# Substitutions in a minibinder against ribosomal protein bL21

The starting design is a helical minibinder of 82 residues that lays its first and third helices against strands and loops of the target, large ribosomal subunit protein bL21. All structures and binding outcomes described here are computed, and none is an experimental measurement.

Target sequence: MYAVIQSGGKQHRVVEGETLKVELLKAETGSTITFDDVLMVVSGESVQIGAPVVAGAKVTAEVVGHGRHDKIRIIKMRRRKHYRKQQGHRQWFTELKITGISG

Starting design: DEEEDELVFRLLRIHRDYLRDGGKEDPKKFLRKFKRLFREFLEEEHLRLARMIGKAIFSKLGKRRELREFIDFIREELRKDD

The predicted pose of the binder on its target:
Amino acid sequence: MYAVIQSGGKQHRVVEGETLKVELLKAETGSTITFDDVLMVVSGESVQIGAPVVAGAKVTAEVVGHGRHDKIRIIKMRRRKHYRKQQGHRQWFTELKITGISG
Amino acid sequence: DEEEDELVFRLLRIHRDYLRDGGKEDPKKFLRKFKRLFREFLEEEHLRLARMIGKAIFSKLGKRRELREFIDFIREELRKDD
Repeated sequence: MYAVIQSGGKQHRVVEGETLKVELLKAETGSTITFDDVLMVVSGESVQIGAPVVAGAKVTAEVVGHGRHDKIRIIKMRRRKHYRKQQGHRQWFTELKITGISG
Repeated sequence: DEEEDELVFRLLRIHRDYLRDGGKEDPKKFLRKFKRLFREFLEEEHLRLARMIGKAIFSKLGKRRELREFIDFIREELRKDD
């Protein structure tokens, strides 16, 4: 059994008991959050499809913590100017443990 | 698993775009988008998942003709791996 939720403009496949990284949320570590934007729920051979969300479906999660993704090397092409500012781009994330899928 | 997730997310996006337009898109064009996507993911496990999701989508939309055509397409694709 799994579901697909929408968070931070992205879709995420979620399974109860697994962890997931999403775009940073304003939630304290250890708190419980609920996702109402459930796009699909799959249980065995049964599929519930939202239009656009599955009515009455919820995904609950516990906030494990927050962090930043590892540094990546980004080569950006800019206009032809001698510009020596390097911009490090690292996105913050919230790590969640999926505690339940109801629908 | 990453390929499976990509398939699922793209299917859901195609469906959401159709709903956002109020179902005004030509049903044949909508169906062609689904068929094109499934041709990119020809592994048997992915086709079975795609069939389940597609069945649910077309049934929810009440598009019986397109549902039949979609199911026939998937059945043919699964048979080709023999």

Along binder helix 1, D5 forms a salt bridge with target R13, V8 touches target M40, and F9 rests against target V4, Q11 and H12. Further on, L12 meets target V4 and M40, R16 hydrogen-bonds to target Q6, and L19 reaches target A51. On binder helix 3, M52, I53, A56 and I57 together cover target M40, E45, V47 and I49.

Every substitution is in the binder. Each mutant is built from and compared with the template, meaning the best design so far.

## 1. L12K

The predicted binding verdict for L12K is much worse. The leucine lies against target V4 and M40, and with lysine there the binder has no reliable placement. Burying a charge among these nonpolar side chains probably costs too much hydration.

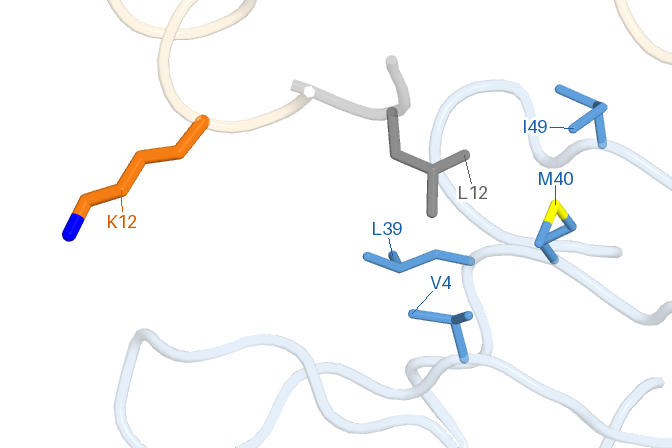
L12K is laid onto the template's pose, with the old side chain in gray, the new one in orange, and target V4, L39, M40 and I49 in blue. Here and below, any dashes link polar atoms that lie close in one sampled model; the text goes by what most predictions agree on, which may be fewer bonds.

## 2. A56F

With A56F, binding is expected to decrease relative to the template. The alanine methyl sits against target V47 and I49, whereas the mutant's position is uncertain. A phenyl ring is also nonpolar, so the likely problem is bulk where helix 3 approaches the target closely.

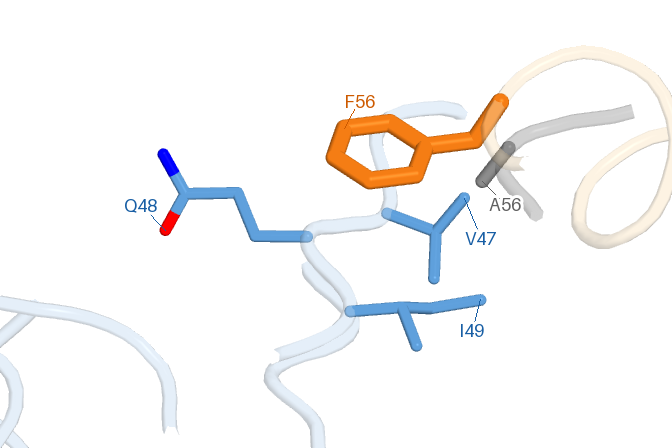
A56F is shown with target V47, Q48 and I49.

## 3. F9E

With F9E in place, the binder is predicted to bind far more weakly. The ring that covers target V4, Q11 and H12 is gone, and no dependable complex emerges. Glutamate presumably both shrinks the contact surface and brings a charge to a spot suited to nonpolar atoms.

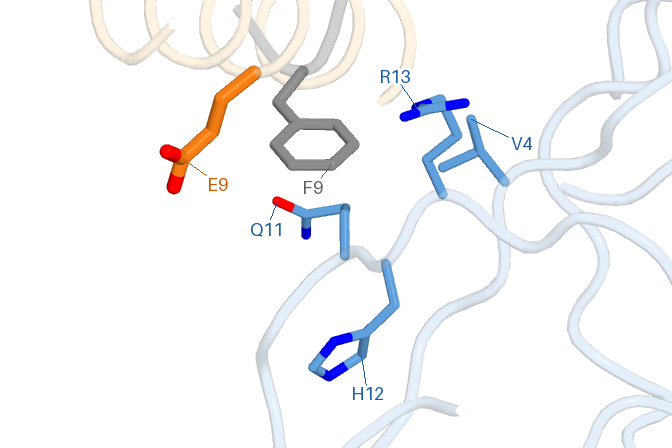
F9E is laid onto the template's pose beside target V4, Q11, H12 and R13.

## 4. F9S

In a word, the prediction for F9S is worse. Serine is too short to replace the ring against target V4, Q11 and H12, and the bound arrangement is again unresolved. The loss is smaller than with glutamate, which suggests that the charge adds a penalty of its own.

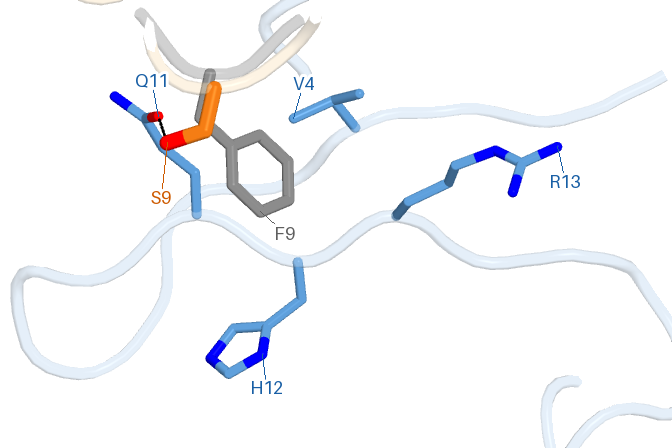
F9S is shown with target V4, Q11, H12 and R13.

## 5. I57V

The computed verdict for I57V is weaker binding. Isoleucine contacts target I49, and the valine mutant cannot be placed with confidence. Valine keeps the branched, nonpolar character but has one carbon fewer, so reach appears to matter here.

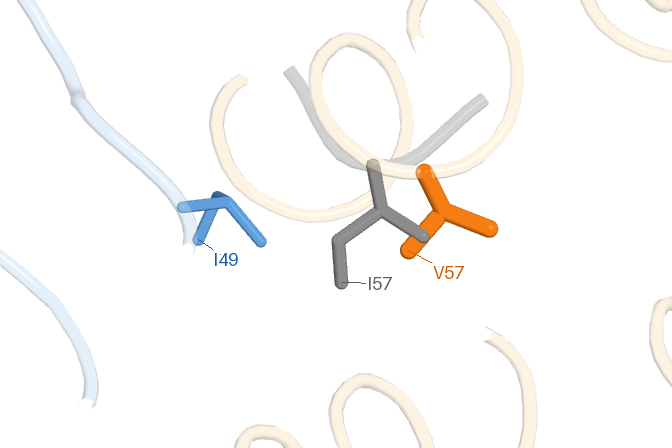
I57V is laid onto the template's pose next to target I49.

## 6. F9A/R16L/R32N

For F9A/R16L/R32N, binding is expected to stay level with the template. A9 keeps none of the ring's contacts, while L16 exchanges the hydrogen bond to target Q6 for contact with target P52. Binder H15 also comes to rest on target I49, and position 32 in helix 2 remains outside the interface.

Gains around position 16 may offset a loss at position 9, although this mutant cannot separate them. The template is unchanged.

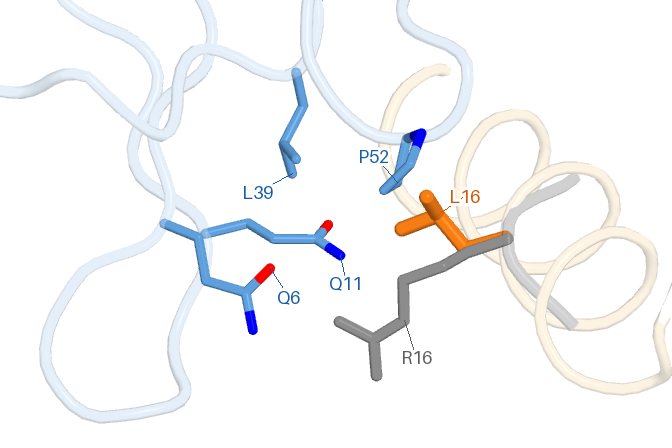
R16L is shown with target Q6, Q11, L39 and P52.

## 7. M52K

With M52K in place, predicted binding is about the same. Methionine lies along target E45 and V47. Lysine loses V47, keeps E45 and adds a hydrogen bond to the backbone of target G44. Its amine plausibly suits this acidic loop well enough to make the trade even. The starting design remains the template.

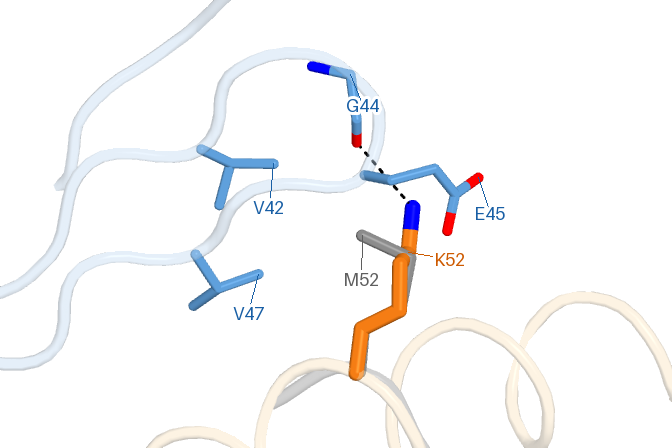
M52K is shown with target V42, G44, E45 and V47.

## 8. F9A/Y18R/S59E

The modelled effect of F9A/Y18R/S59E can be summed up as worse. Neither Y18 nor S59 has a lasting target contact in the template, and the mutant has no trustworthy bound structure. Removal of the F9 ring from target V4, Q11 and H12 is a likely contributor, but the new charges could also play a part.

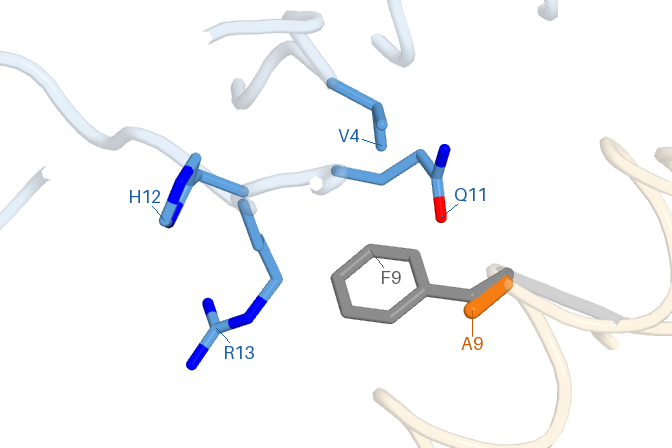
F9A is laid onto the template's pose beside target V4, Q11, H12 and R13.

## 9. V8I

The predicted verdict for V8I is improved binding. Valine touches target M40, whereas the longer isoleucine leans on target Y2, whose aromatic ring may offer a better nonpolar fit. Binder E4 also gains a salt bridge with target R13, which could contribute. This mutant becomes the template.

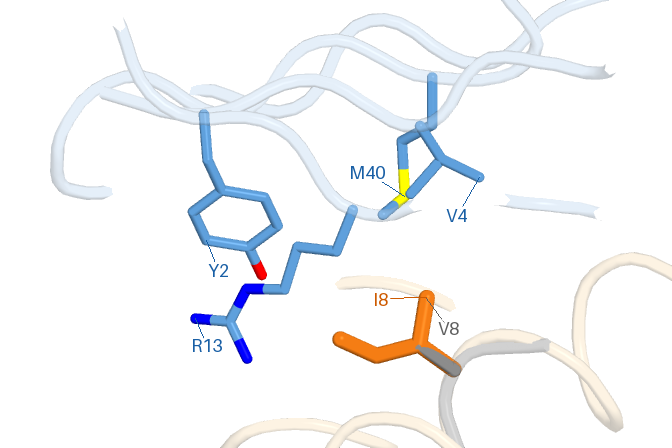
V8I is shown with target Y2, V4, R13 and M40.

## 10. R16L

With R16L alone, binding is expected to increase relative to the template. As in mutant 6, the hydrogen bond to target Q6 gives way to contact with target P52, and binder H15 meets target I49.

Covering the nonpolar proline ring seems to be worth more than a hydrogen bond for which water competes. The result also supports the idea that R16L masks a cost of F9A in mutant 6. The template now carries V8I/R16L.

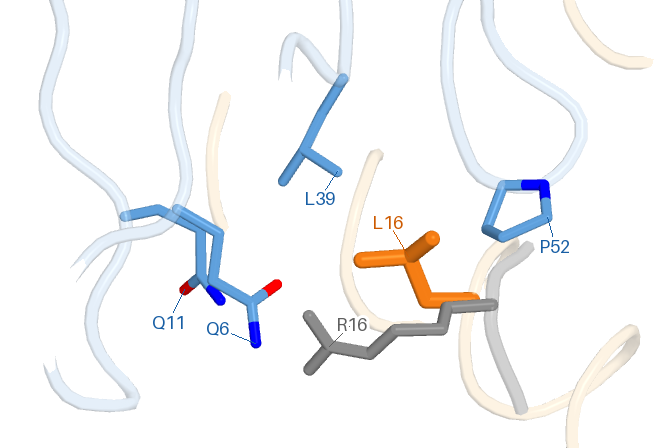
R16L is shown beside target Q6, Q11, L39 and P52.

## 11. L19A

With L19A in place, the binder is predicted to bind less well. In the current template L19 spans target A51 and P52, and alanine holds neither. Binder D5 also stops nestling against target R13. Binder L12 picks up target I49, but that apparently does not compensate for uncovering the target loop.

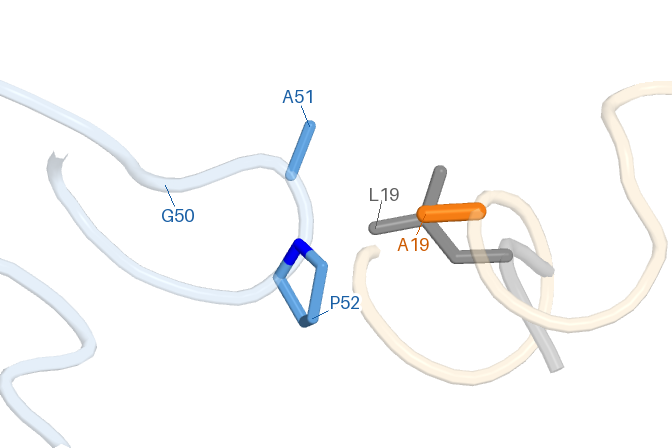
L19A is shown with target G50, A51 and P52.

## 12. I57G

In short, the prediction for I57G is far worse. Glycine removes the side chain that meets target I49, leaving the complex poorly defined. The drop exceeds that for valine, consistent with a need for nonpolar reach, and the flexibility of glycine may also loosen helix 3.

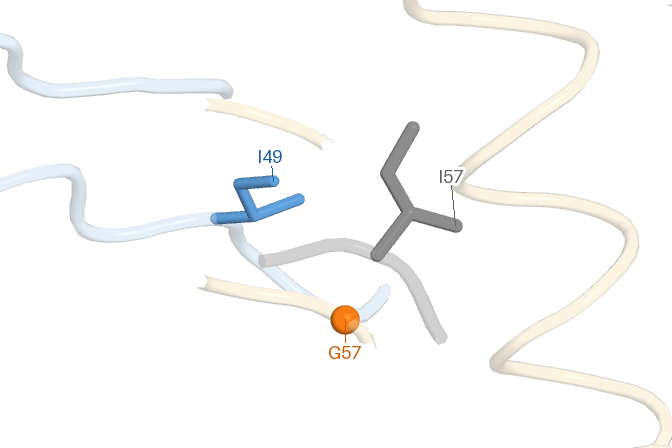
I57G is shown with target I49.

## 13. D5N/I8F/I57A

The computed verdict for D5N/I8F/I57A is much weaker binding. The substitutions remove the charge paired with target R13, enlarge the side chain facing target Y2 and shorten the one on target I49. No convincing binding mode remains. I57A is a reasonable suspect given the other truncations there, but no substitution can be blamed alone.

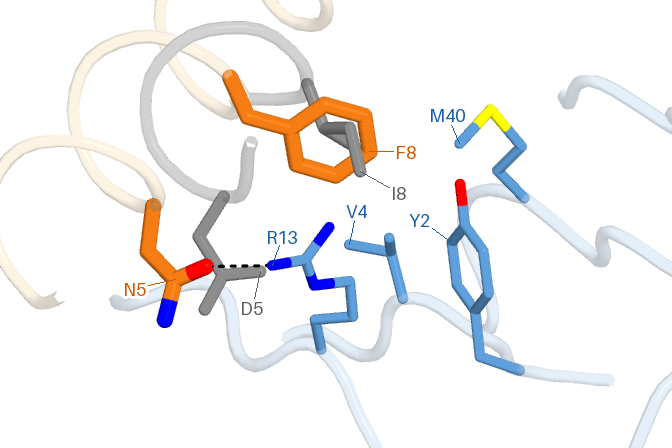
I8F and D5N are shown with target Y2, V4, R13 and M40.

## 14. I53K

With I53K, binding is expected to fall sharply relative to the template. Isoleucine presses against target M40, and the lysine mutant finds no secure position. M40 also borders binder L12, so this probably repeats the problem of a charge in the nonpolar center. Neighboring position 52, which tolerates lysine, faces a polar loop.

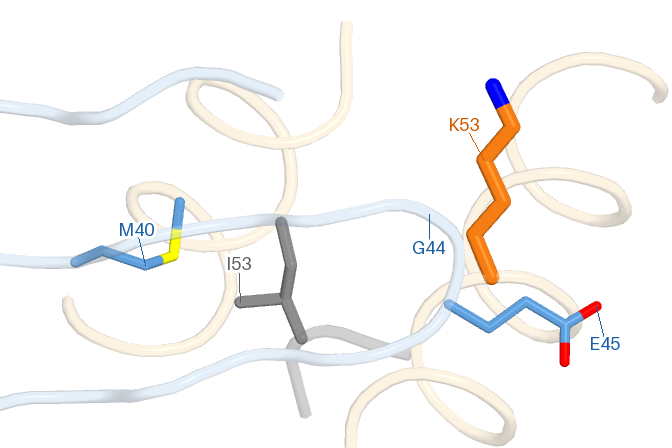
I53K is laid onto the template's pose near target M40, G44 and E45.

## 15. D81V

With D81V in place, the binder is predicted to bind better. Position 81 lies in helix 4, where neither aspartate nor valine consistently touches the target, so the contacts do not explain the gain. D81V joins the template.

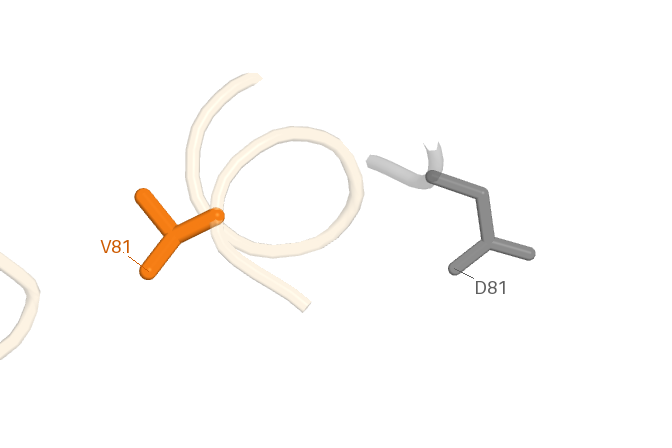
D81V is shown with the old binder laid onto the new pose and no target residue close enough to draw.

## 16. F38A/L42G/D82Q

In a word, the prediction for F38A/L42G/D82Q is better. Position 38 is in helix 2, and positions 42 and 82 are in loop regions. None engages the target steadily before or after, which leaves the gain unexplained and attributable only to the group. All three are carried forward.

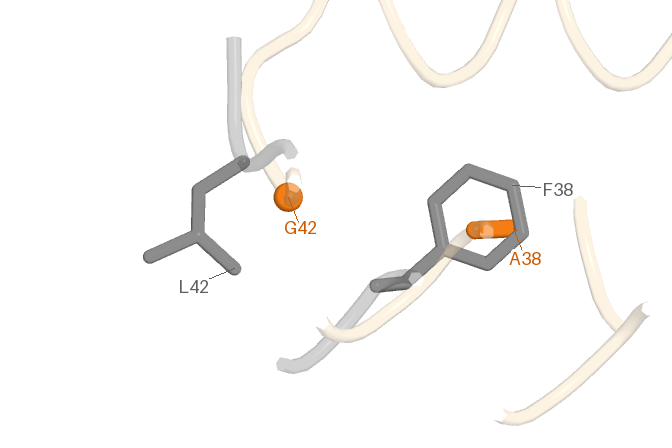
L42G and F38A are shown with no target residue close enough to draw.

## The final design

The best design is mutant 16, which carries V8I/R16L/F38A/L42G/D81V/D82Q. It is predicted to bind far better than the starting design, and its interface is modelled with confidence.

Final design: DEEEDELIFRLLRIHLDYLRDGGKEDPKKFLRKFKRLAREFGEEEHLRLARMIGKAIFSKLGKRRELREFIDFIREELRKVQ

Helices 1 and 3 still form the binding face. In this complex, binder H15 hydrogen-bonds to the backbone of target G50, M52 extends to target V42, and binder K60 lies across target I49 and A51.

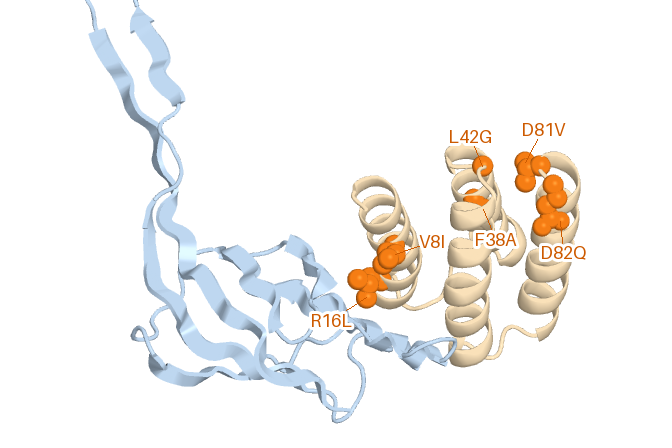
The final complex is shown with the target in pale blue, the binder in pale orange, and side chains that differ from the start as orange spheres.

## What bL21 wants from a binder

The predictions favor a nonpolar center, with binder L12 and I53 on target M40, a small A56 against target V47 and I49, and a full-length I57 on target I49. Along helix 1 they favor isoleucine at position 8 for target Y2, an aromatic ring at position 9 for target V4 and Q11 to R13, and leucines at positions 16 and 19 for the target loop containing A51 and P52.

Charge fits at the margins, where binder D5 pairs with target R13 and position 52 accepts lysine as readily as methionine. The predictions disfavor lysine at positions 12 and 53, glutamate at position 9, a bulky ring at position 56, and shorter side chains at positions 9, 19 and 57.